# Mutating an antibody Fv against ORF117

The surface that this antibody covers on ORF117, an uncharacterized protein of Acidianus two-tailed virus, consists of one face of a helix, the largely nonpolar loop after it, and a second loop bearing a valine and an arginine. Every structure and outcome here comes from a predictive calculation, and none from experiment.

Target sequence: MGVWSVVLYLLNTLIVPFRDERAKFEIERVSAEEAKKIIQMHNSQFVSAIGHSASANALSLLLGVAVPVNRTEVFFNVGDEAIAMALKKRLAEGQVLRTVQELEAVGFDLYYIKRVQ

Starting Fv: VH: EVQLLESGGGLVQPGGSLRLSCAASGFTFSSYQMSWVRQAPGKGLEWVSSIGPDGGDTYYADSVKGRFTISRDNSKNTLYLQMNSLRAEDTAVYYCARDPDPTRRSPESGPVWGQGTTVTVSS VL: QAVLTQPASLSASPGASASLTCTLRSGLDVGGFAIYWYQQKPGSPPQYLLRYKSDSNKQQGSGVPSRFSGSKDASANAGILLISGLQSEDEADYYCMIQFPQGWVFGGGTKLTVL

Predicted complex (target, then binder):
């Protein structure tokens, strides 16, 4: 256990800010089951960077873990990881997704992102 | 000492309206999310609605959405629940509650409940 | 299927221990939720007891005796409220709760009888 551990982020966008002049990322599309395994490998420790309550709630249902709303900026260091959910349709203002079936009707993709350089 | 004191309950006919109030003291009210939780006679606890610290984010249980409106006045340290189109199944004791906040570690920062106010919806 | 399931009742003797369970439905992982526990006595509002997510992420409520503690049984997908050294005043209803970003969910409650 190190004080300076790699961070696993949960995101609702594929935008991956970084402070260095250059960065390299590996990005792959993953299933909900693969994303759950990644979370388990991190002992369910992650940092949410999801500022929209409907998106956080949807991801909580999909991944089966509590994903809080956290309106914060994220900057990836080398070795940092993320799971990003990209919705295929915009959510209406005030829309609430309460089941995985409702989320599947909206449509989504999940991505695993790792900063490798 | 943290205190939450509900008022405004009473007997009302179906289709009627009531406004519940919750006076808060003993803590920085504007720093906490607040909720209403109800308990029908002989039943368990049911979350009704929540409101963020600045009043901007509101959340409702499906059973009350469109009929109930949560609000707060931080200058008066008061939480409100406007209940419209009341139904018999809304009959319950309504509790005001200070929300859990997992980022706060102090034992005094935990959830707190009021004494409740009784709403009876009957013909 | 209910999101949180609690047994309706449990009996235990004074001085013994009681383990109250709160089982999350399939698709939810108990390891990923903070489990909140409340005590309610007849005619009174609920009172916060404690929160447990992990040994490094927990909170005891103000004035709540250390004989109340939280834990988890990962194999049963359940949160546990342990009450040791049971006293007659521990006879009450006990509710578990978890938070989602858009609302709270309570278990159905367990009535603990101390005989």
């Amino acid at each position: 256990m190190g004080v300076w551990s790699v961070v696993l982020y949960l995101l609702n966008t594929l935008i991956v800010p970084f402070r260095d002049e250059r960065a390299k990322f590996e990005i792959e599309r993953v299933s909900a089951e693969e994303a759950k395994k990644i979370i388990q490998m991190h002992n369910s420790q992650f940092v949410s960077a999801i500022g929209h309550s409907a998106s956080a709630n949807a991801l909580s249902l999909l991944l089966g873990v509590a994903v809080p709303v956290n309106r914060t900026e994220v900057f990836f260091n080398v070795g940092d990881e993320a799971i990003a959910m990209a919705l295929k349709k915009r959510l209406a203002e005030g829309q609430v997704l309460r089941t995985v079936q409702e989320l599947e009707a909206v449509g989504f993709d999940l991505y695993y992102i790792k900063r490798v350089q | 000492e943290v205190q939450l004191l509900e008022s405004g309950g009473g007997l009302v006919q179906p289709g009627g309206s009531l406004r519940l109030s919750c006076a808060a003291s003993g803590f920085t009210f504007s720093s906490y999310q607040m909720s209403w939780v109800r308990q029908a006679p002989g039943k368990g606890l049911e979350w009704v609605s929540s409101i963020g610290p600045d009043g901007g984010d509101t959340y409702y249980a499906d059973s009350v959405k469109g009929r109930f409106t949560i609000s707060r006045d931080n200058s008066k340290n008061t939480l409100y629940l406007q209940m419209n189109s009341l139904r018999a199944e809304d009959t319950a004791v309504y509790y005001c509650a200070r929300d859990p906040d997992p980022t706060r570690r102090s034992p005094e920062s935990g959830p707190v409940w009021g004494q409740g106010t009784t709403v009876t919806v009957s013909s | 299927q209910a999101v949180l399931t609690q047994p309706a009742s449990l009996s235990a003797s004074p001085g013994a221990s009681a383990s109250l369970t709160c089982t999350l439905r399939s698709g939810l992982d108990v390891g990923g939720f903070a489990i909140y526990w409340y005590q309610q006595k007849p005619g009174s509002p609920p009172q916060y007891l404690l929160r447990y997510k992990s040994d490094s992420n927990k909170q005891q409520g103000s004035g709540v005796p250390s004989r109340f503690s939280g834990s988890k049984d990962a194999s049963a997908n359940a949160g546990i409220l342990l009450i040791s050294g049971l006293q007659s005043e521990d006879e009450a209803d006990y509710y578990c709760m978890i938070q989602f970003p858009q609302g709270w969910v309570f278990g159905g409650g367990t009535k603990l009888t101390v005989l």

Numbering is sequential along each chain. In the starting model, VL F100, P101 and Q102 of CDR-L3 lie along the target helix from S53 to L61, while CDR-L1 meets target G64, V65 and A66. VH D57 and D62 form salt bridges with target R71 and R98, respectively. Each variant is built from and compared with the reference, the best design so far.

## Variant 1: VL L to Q at position 28 and Q to F at position 102

These two mutations leave computed binding about level, and the reference stands. Originally, VL L28 rests against target G64, while VL Q102 hydrogen-bonds to target S53 and contacts A54, N57 and V96. The variant docks differently, with VL Q28 grazing target E33 and VL F102 grazing target Q40, so it says little about either residue in the original site.

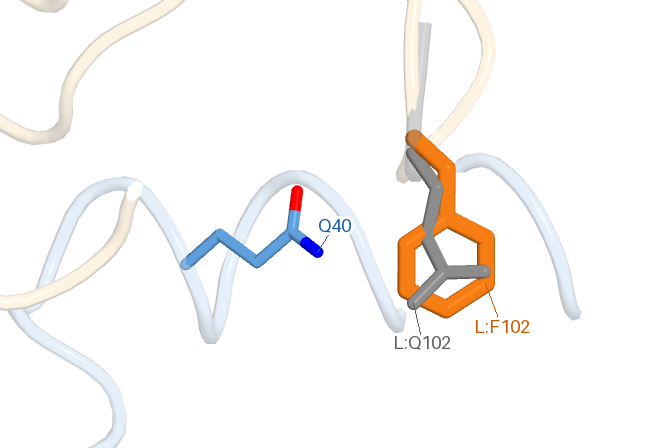
VL Q to F at position 102 near target Q40, with the old binder laid onto the new pose, the old side chain gray, the new one orange and the target blue. In every panel, a dashed line is a polar contact in that particular model; some don't hold up in repeat predictions, and the text doesn't count them.

## Variant 2: VL F to V at position 33 and Q to S at position 102

The calculation strongly disfavors this pair and finds no reliable docking. In the reference, the ring of VL F33 spans target G64, V65 and A66, and VL Q102 reaches between the helix and target V96. Shortening both plausibly removes too much packing, although their shares cannot be separated.

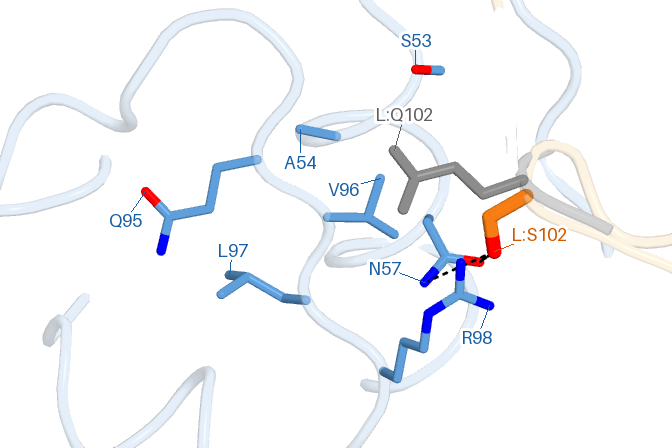
VL Q to S at position 102, among target residues including S53, N57 and V96.

## Variant 3: VL G to N at position 27

Asparagine here is computed to be roughly neutral and is not kept. The glycine only brushes target K36, L61 and G64, whereas the asparagine lies against target V100. VL F100 gains contact with target N57, but VL L28 leaves target G64, so gains and losses may cancel.

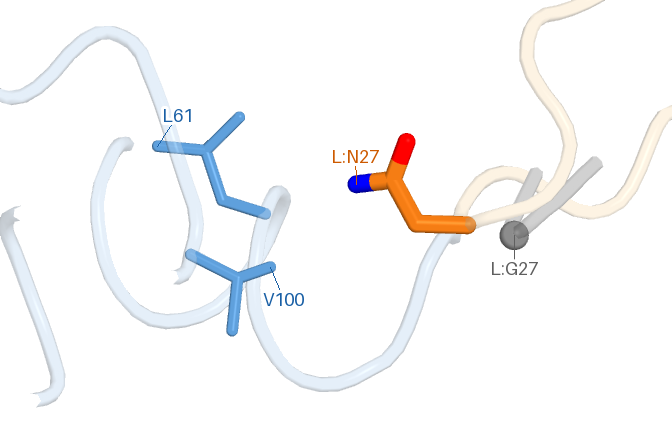
VL G to N at position 27, with target L61 and V100.

## Variant 4: VL G to D at position 31 and Q to F at position 102

With both mutations, computed binding goes down sharply. In the reference, VL G31 just reaches target S44 and VL Q102 hydrogen-bonds to the helix; the variant has no dependable placement. Aspartate may disturb CDR-L1, and phenylalanine cannot make a side-chain hydrogen bond, but neither effect is isolated.

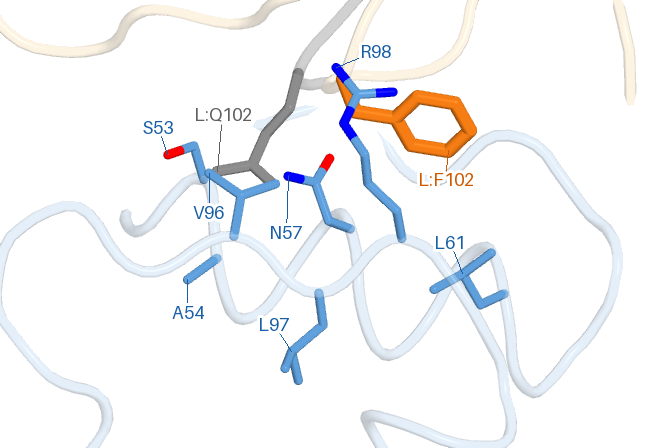
VL Q to F at position 102, among target residues including S53, N57, L61 and V96.

## Variant 5: VL P to F at position 101

This mutation is far inferior by the score. VL P101 sits against target A56 and N57, while the phenylalanine variant cannot be placed with confidence. Proline is compact and restricts the backbone, so it may set the turn that presents its neighbors to the helix.

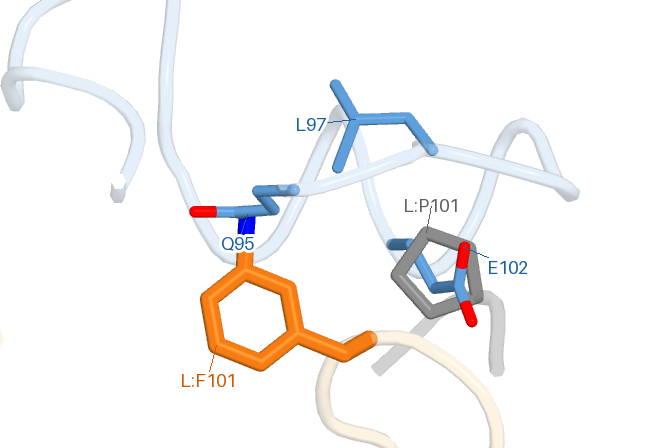
VL P to F at position 101, with the old binder laid onto the new pose near target Q95, L97 and E102.

## Variant 6: VL F to I at position 100

The modelled interface deteriorates severely with isoleucine. The ring of VL F100 covers target S60 and L61, and without it the docking becomes uncertain. Hydrophobicity alone seems insufficient: a shorter, branched side chain probably cannot replace a flat aromatic face.

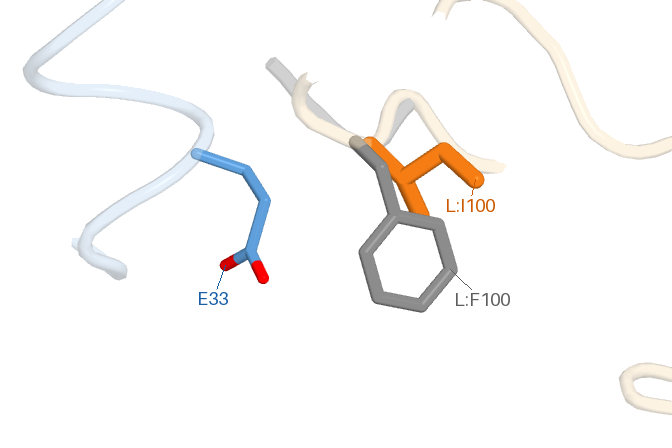
VL F to I at position 100, with the old binder laid onto the new pose near target E33.

## Variant 7: VH P to M at position 102

Methionine is computed to be slightly favorable, and this variant becomes the reference. The proline, in CDR-H3, has no consistent contact with the target, whereas VH M102 reaches target P68. A long, flexible, nonpolar side chain appears to extend coverage of the hydrophobic loop.

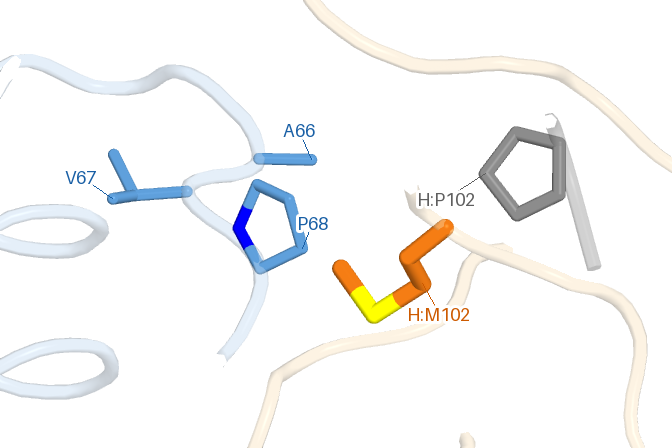
VH P to M at position 102, with the old binder laid onto the new pose beside target A66, V67 and P68.

## Variant 8: VL Q to W at position 102

Tryptophan is strongly disfavored by the calculation. In the current reference, VL Q102 hydrogen-bonds to target S53 and the backbone of target Q95, and its own backbone bonds to target N57. No trustworthy pose emerges for the variant, suggesting that the bulky indole fits poorly between helix and loop.

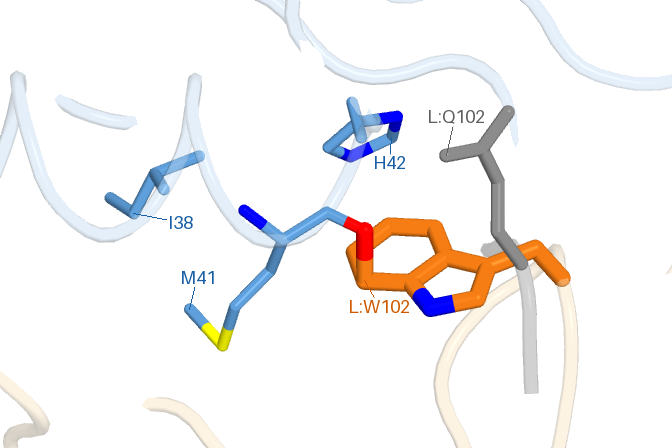
VL Q to W at position 102, with the old binder laid onto the new pose near target I38, M41 and H42.

## Variant 9: VL L to G at position 28

Computed binding drops steeply with glycine. VL L28 contacts target G64, and the variant lacks a well-defined docking. Variant 3 loses that contact at no evident cost, so the likelier cause is that glycine loosens CDR-L1.

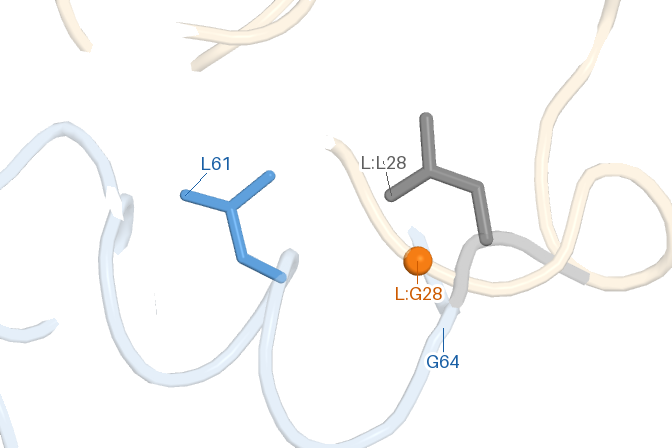
VL L to G at position 28, with target L61 and G64.

## Variant 10: VH R to K at position 104 and VL Q to L at position 102

By the score, this pair is about equal to the reference, which is retained. Neither residue at VH 104 steadily touches the target. VL L102 keeps the packing against target S53, N57 and V96 but loses the glutamine's hydrogen bonds, and VL L28 leaves target G64. New hydrogen bonds, from VH R105 to target Q45 and from VL K53 to the backbone of target S44, may compensate.

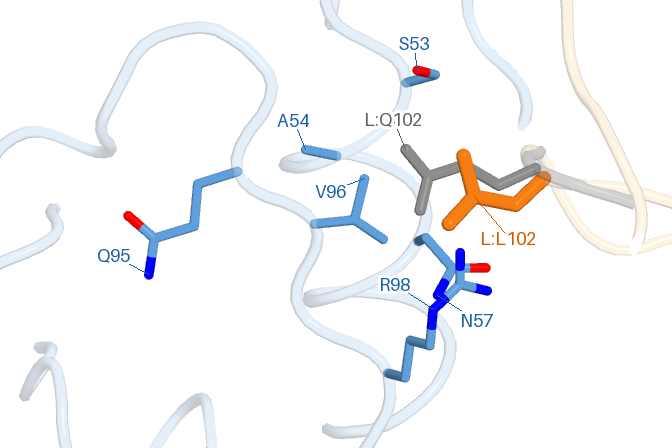
VL Q to L at position 102, among target residues including S53, N57 and V96.

## Variant 11: VH R to Y at position 104

The modelled interface improves with tyrosine, which joins VH M102 in the new reference. Like the arginine, VH Y104 makes no persistent target contact. The only new feature brings VH D57 near the like-charged target E93, so the contacts do not explain the gain.

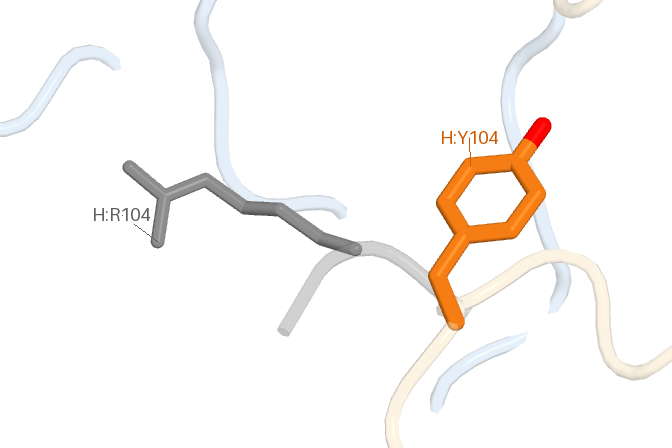
VH R to Y at position 104, with the old binder laid onto the new pose and no target residue close enough to draw.

## Variant 12: VL F to Y at position 100 and Q to F at position 102

Together these mutations are slightly superior by the score, and both enter the reference. VL Y100 covers target S60 and L61, where the preceding reference's phenylalanine contacts only S60. VL F102 gives up the glutamine's hydrogen bonds and lies against target N57, V96 and R98, whose long side chain can suit an aromatic ring.

Elsewhere, VH D57 leaves target E93 and hydrogen-bonds to target S53, perhaps standing in for the glutamine. VH K65 gains packing with target R98 and VH M102 with target A66, while VL P101 leaves target A56 and N57.

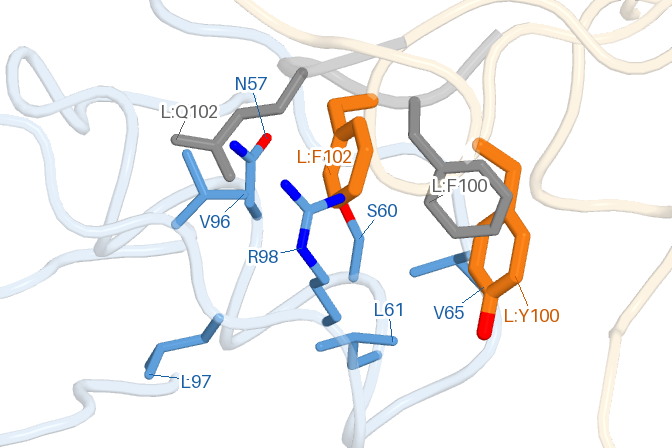
VL F to Y at position 100 and Q to F at position 102, among target residues including N57, S60, L61, V96 and R98.

## Variant 13: VL P to L at position 101

Leucine is computed to be highly unfavorable. VL P101 now rests on target L61, and replacing it leaves no convincing pose. Since aromatic and aliphatic replacements fare alike, proline's small size or backbone constraint probably matters.

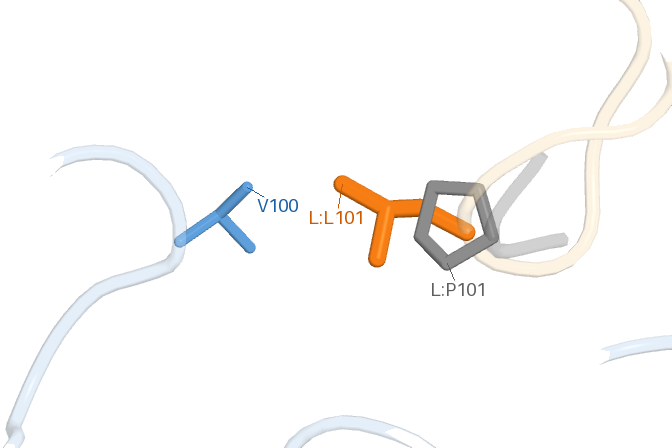
VL P to L at position 101, with the old binder laid onto the new pose near target V100.

## Variant 14: VL Y to F at position 100

Restoring phenylalanine sends computed binding far down. The ring keeps target S60 but loses L61. The three VH contacts gained in variant 12 disappear and VH D57 again approaches target E93, although VL P101 and F102 pick up target A56 and S53, respectively.

This variant isolates the tyrosine hydroxyl, which has no identified hydrogen bond to the target and may instead adjust how the Fv sits. VL F102 thus appears to depend on VL Y100 in this pose.

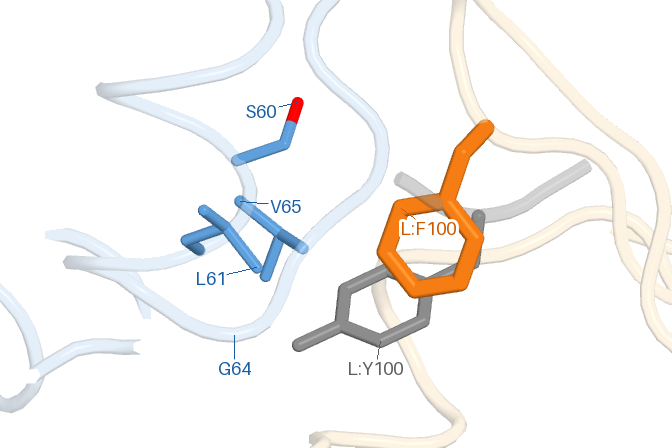
VL Y to F at position 100, with target S60, L61, G64 and V65.

## The resulting design

Variant 12 is the best overall, carrying VH M102, VH Y104, VL Y100 and VL F102. It is far superior to the start by the score, and its interface is predicted with confidence.

Final Fv: VH: EVQLLESGGGLVQPGGSLRLSCAASGFTFSSYQMSWVRQAPGKGLEWVSSIGPDGGDTYYADSVKGRFTISRDNSKNTLYLQMNSLRAEDTAVYYCARDPDMTYRSPESGPVWGQGTTVTVSS VL: QAVLTQPASLSASPGASASLTCTLRSGLDVGGFAIYWYQQKPGSPPQYLLRYKSDSNKQQGSGVPSRFSGSKDASANAGILLISGLQSEDEADYYCMIQYPFGWVFGGGTKLTVL

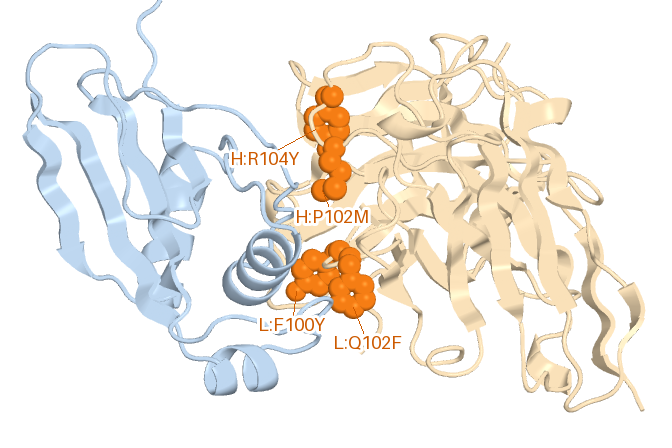
The final complex, with the target pale blue, the binder pale orange and side chains that differ from the start as orange spheres.

## What this target wants from a binder

The predictions favor an aromatic ring at VL 100 over target S60 and L61, followed by proline at VL 101. The preferred combination pairs VL Y100 with VL F102 against target N57, V96 and R98, while VH D57 gives target S53 a polar partner.

Along the nonpolar loop, the favored design keeps the VL F33 ring and the backbone hydrogen bonds from VL D29 and G32 to target G64 and A66. Methionine at VH 102 extends the packing to target P68, and tyrosine at VH 104 helps without steady contact.

The calculations argue against glycine at VL 28, isoleucine at VL 100, leucine or phenylalanine at VL 101, tryptophan at VL 102, and shrinking VL 33 and 102 together. They also disfavor removing the VL Y100 hydroxyl once VL F102 is in place.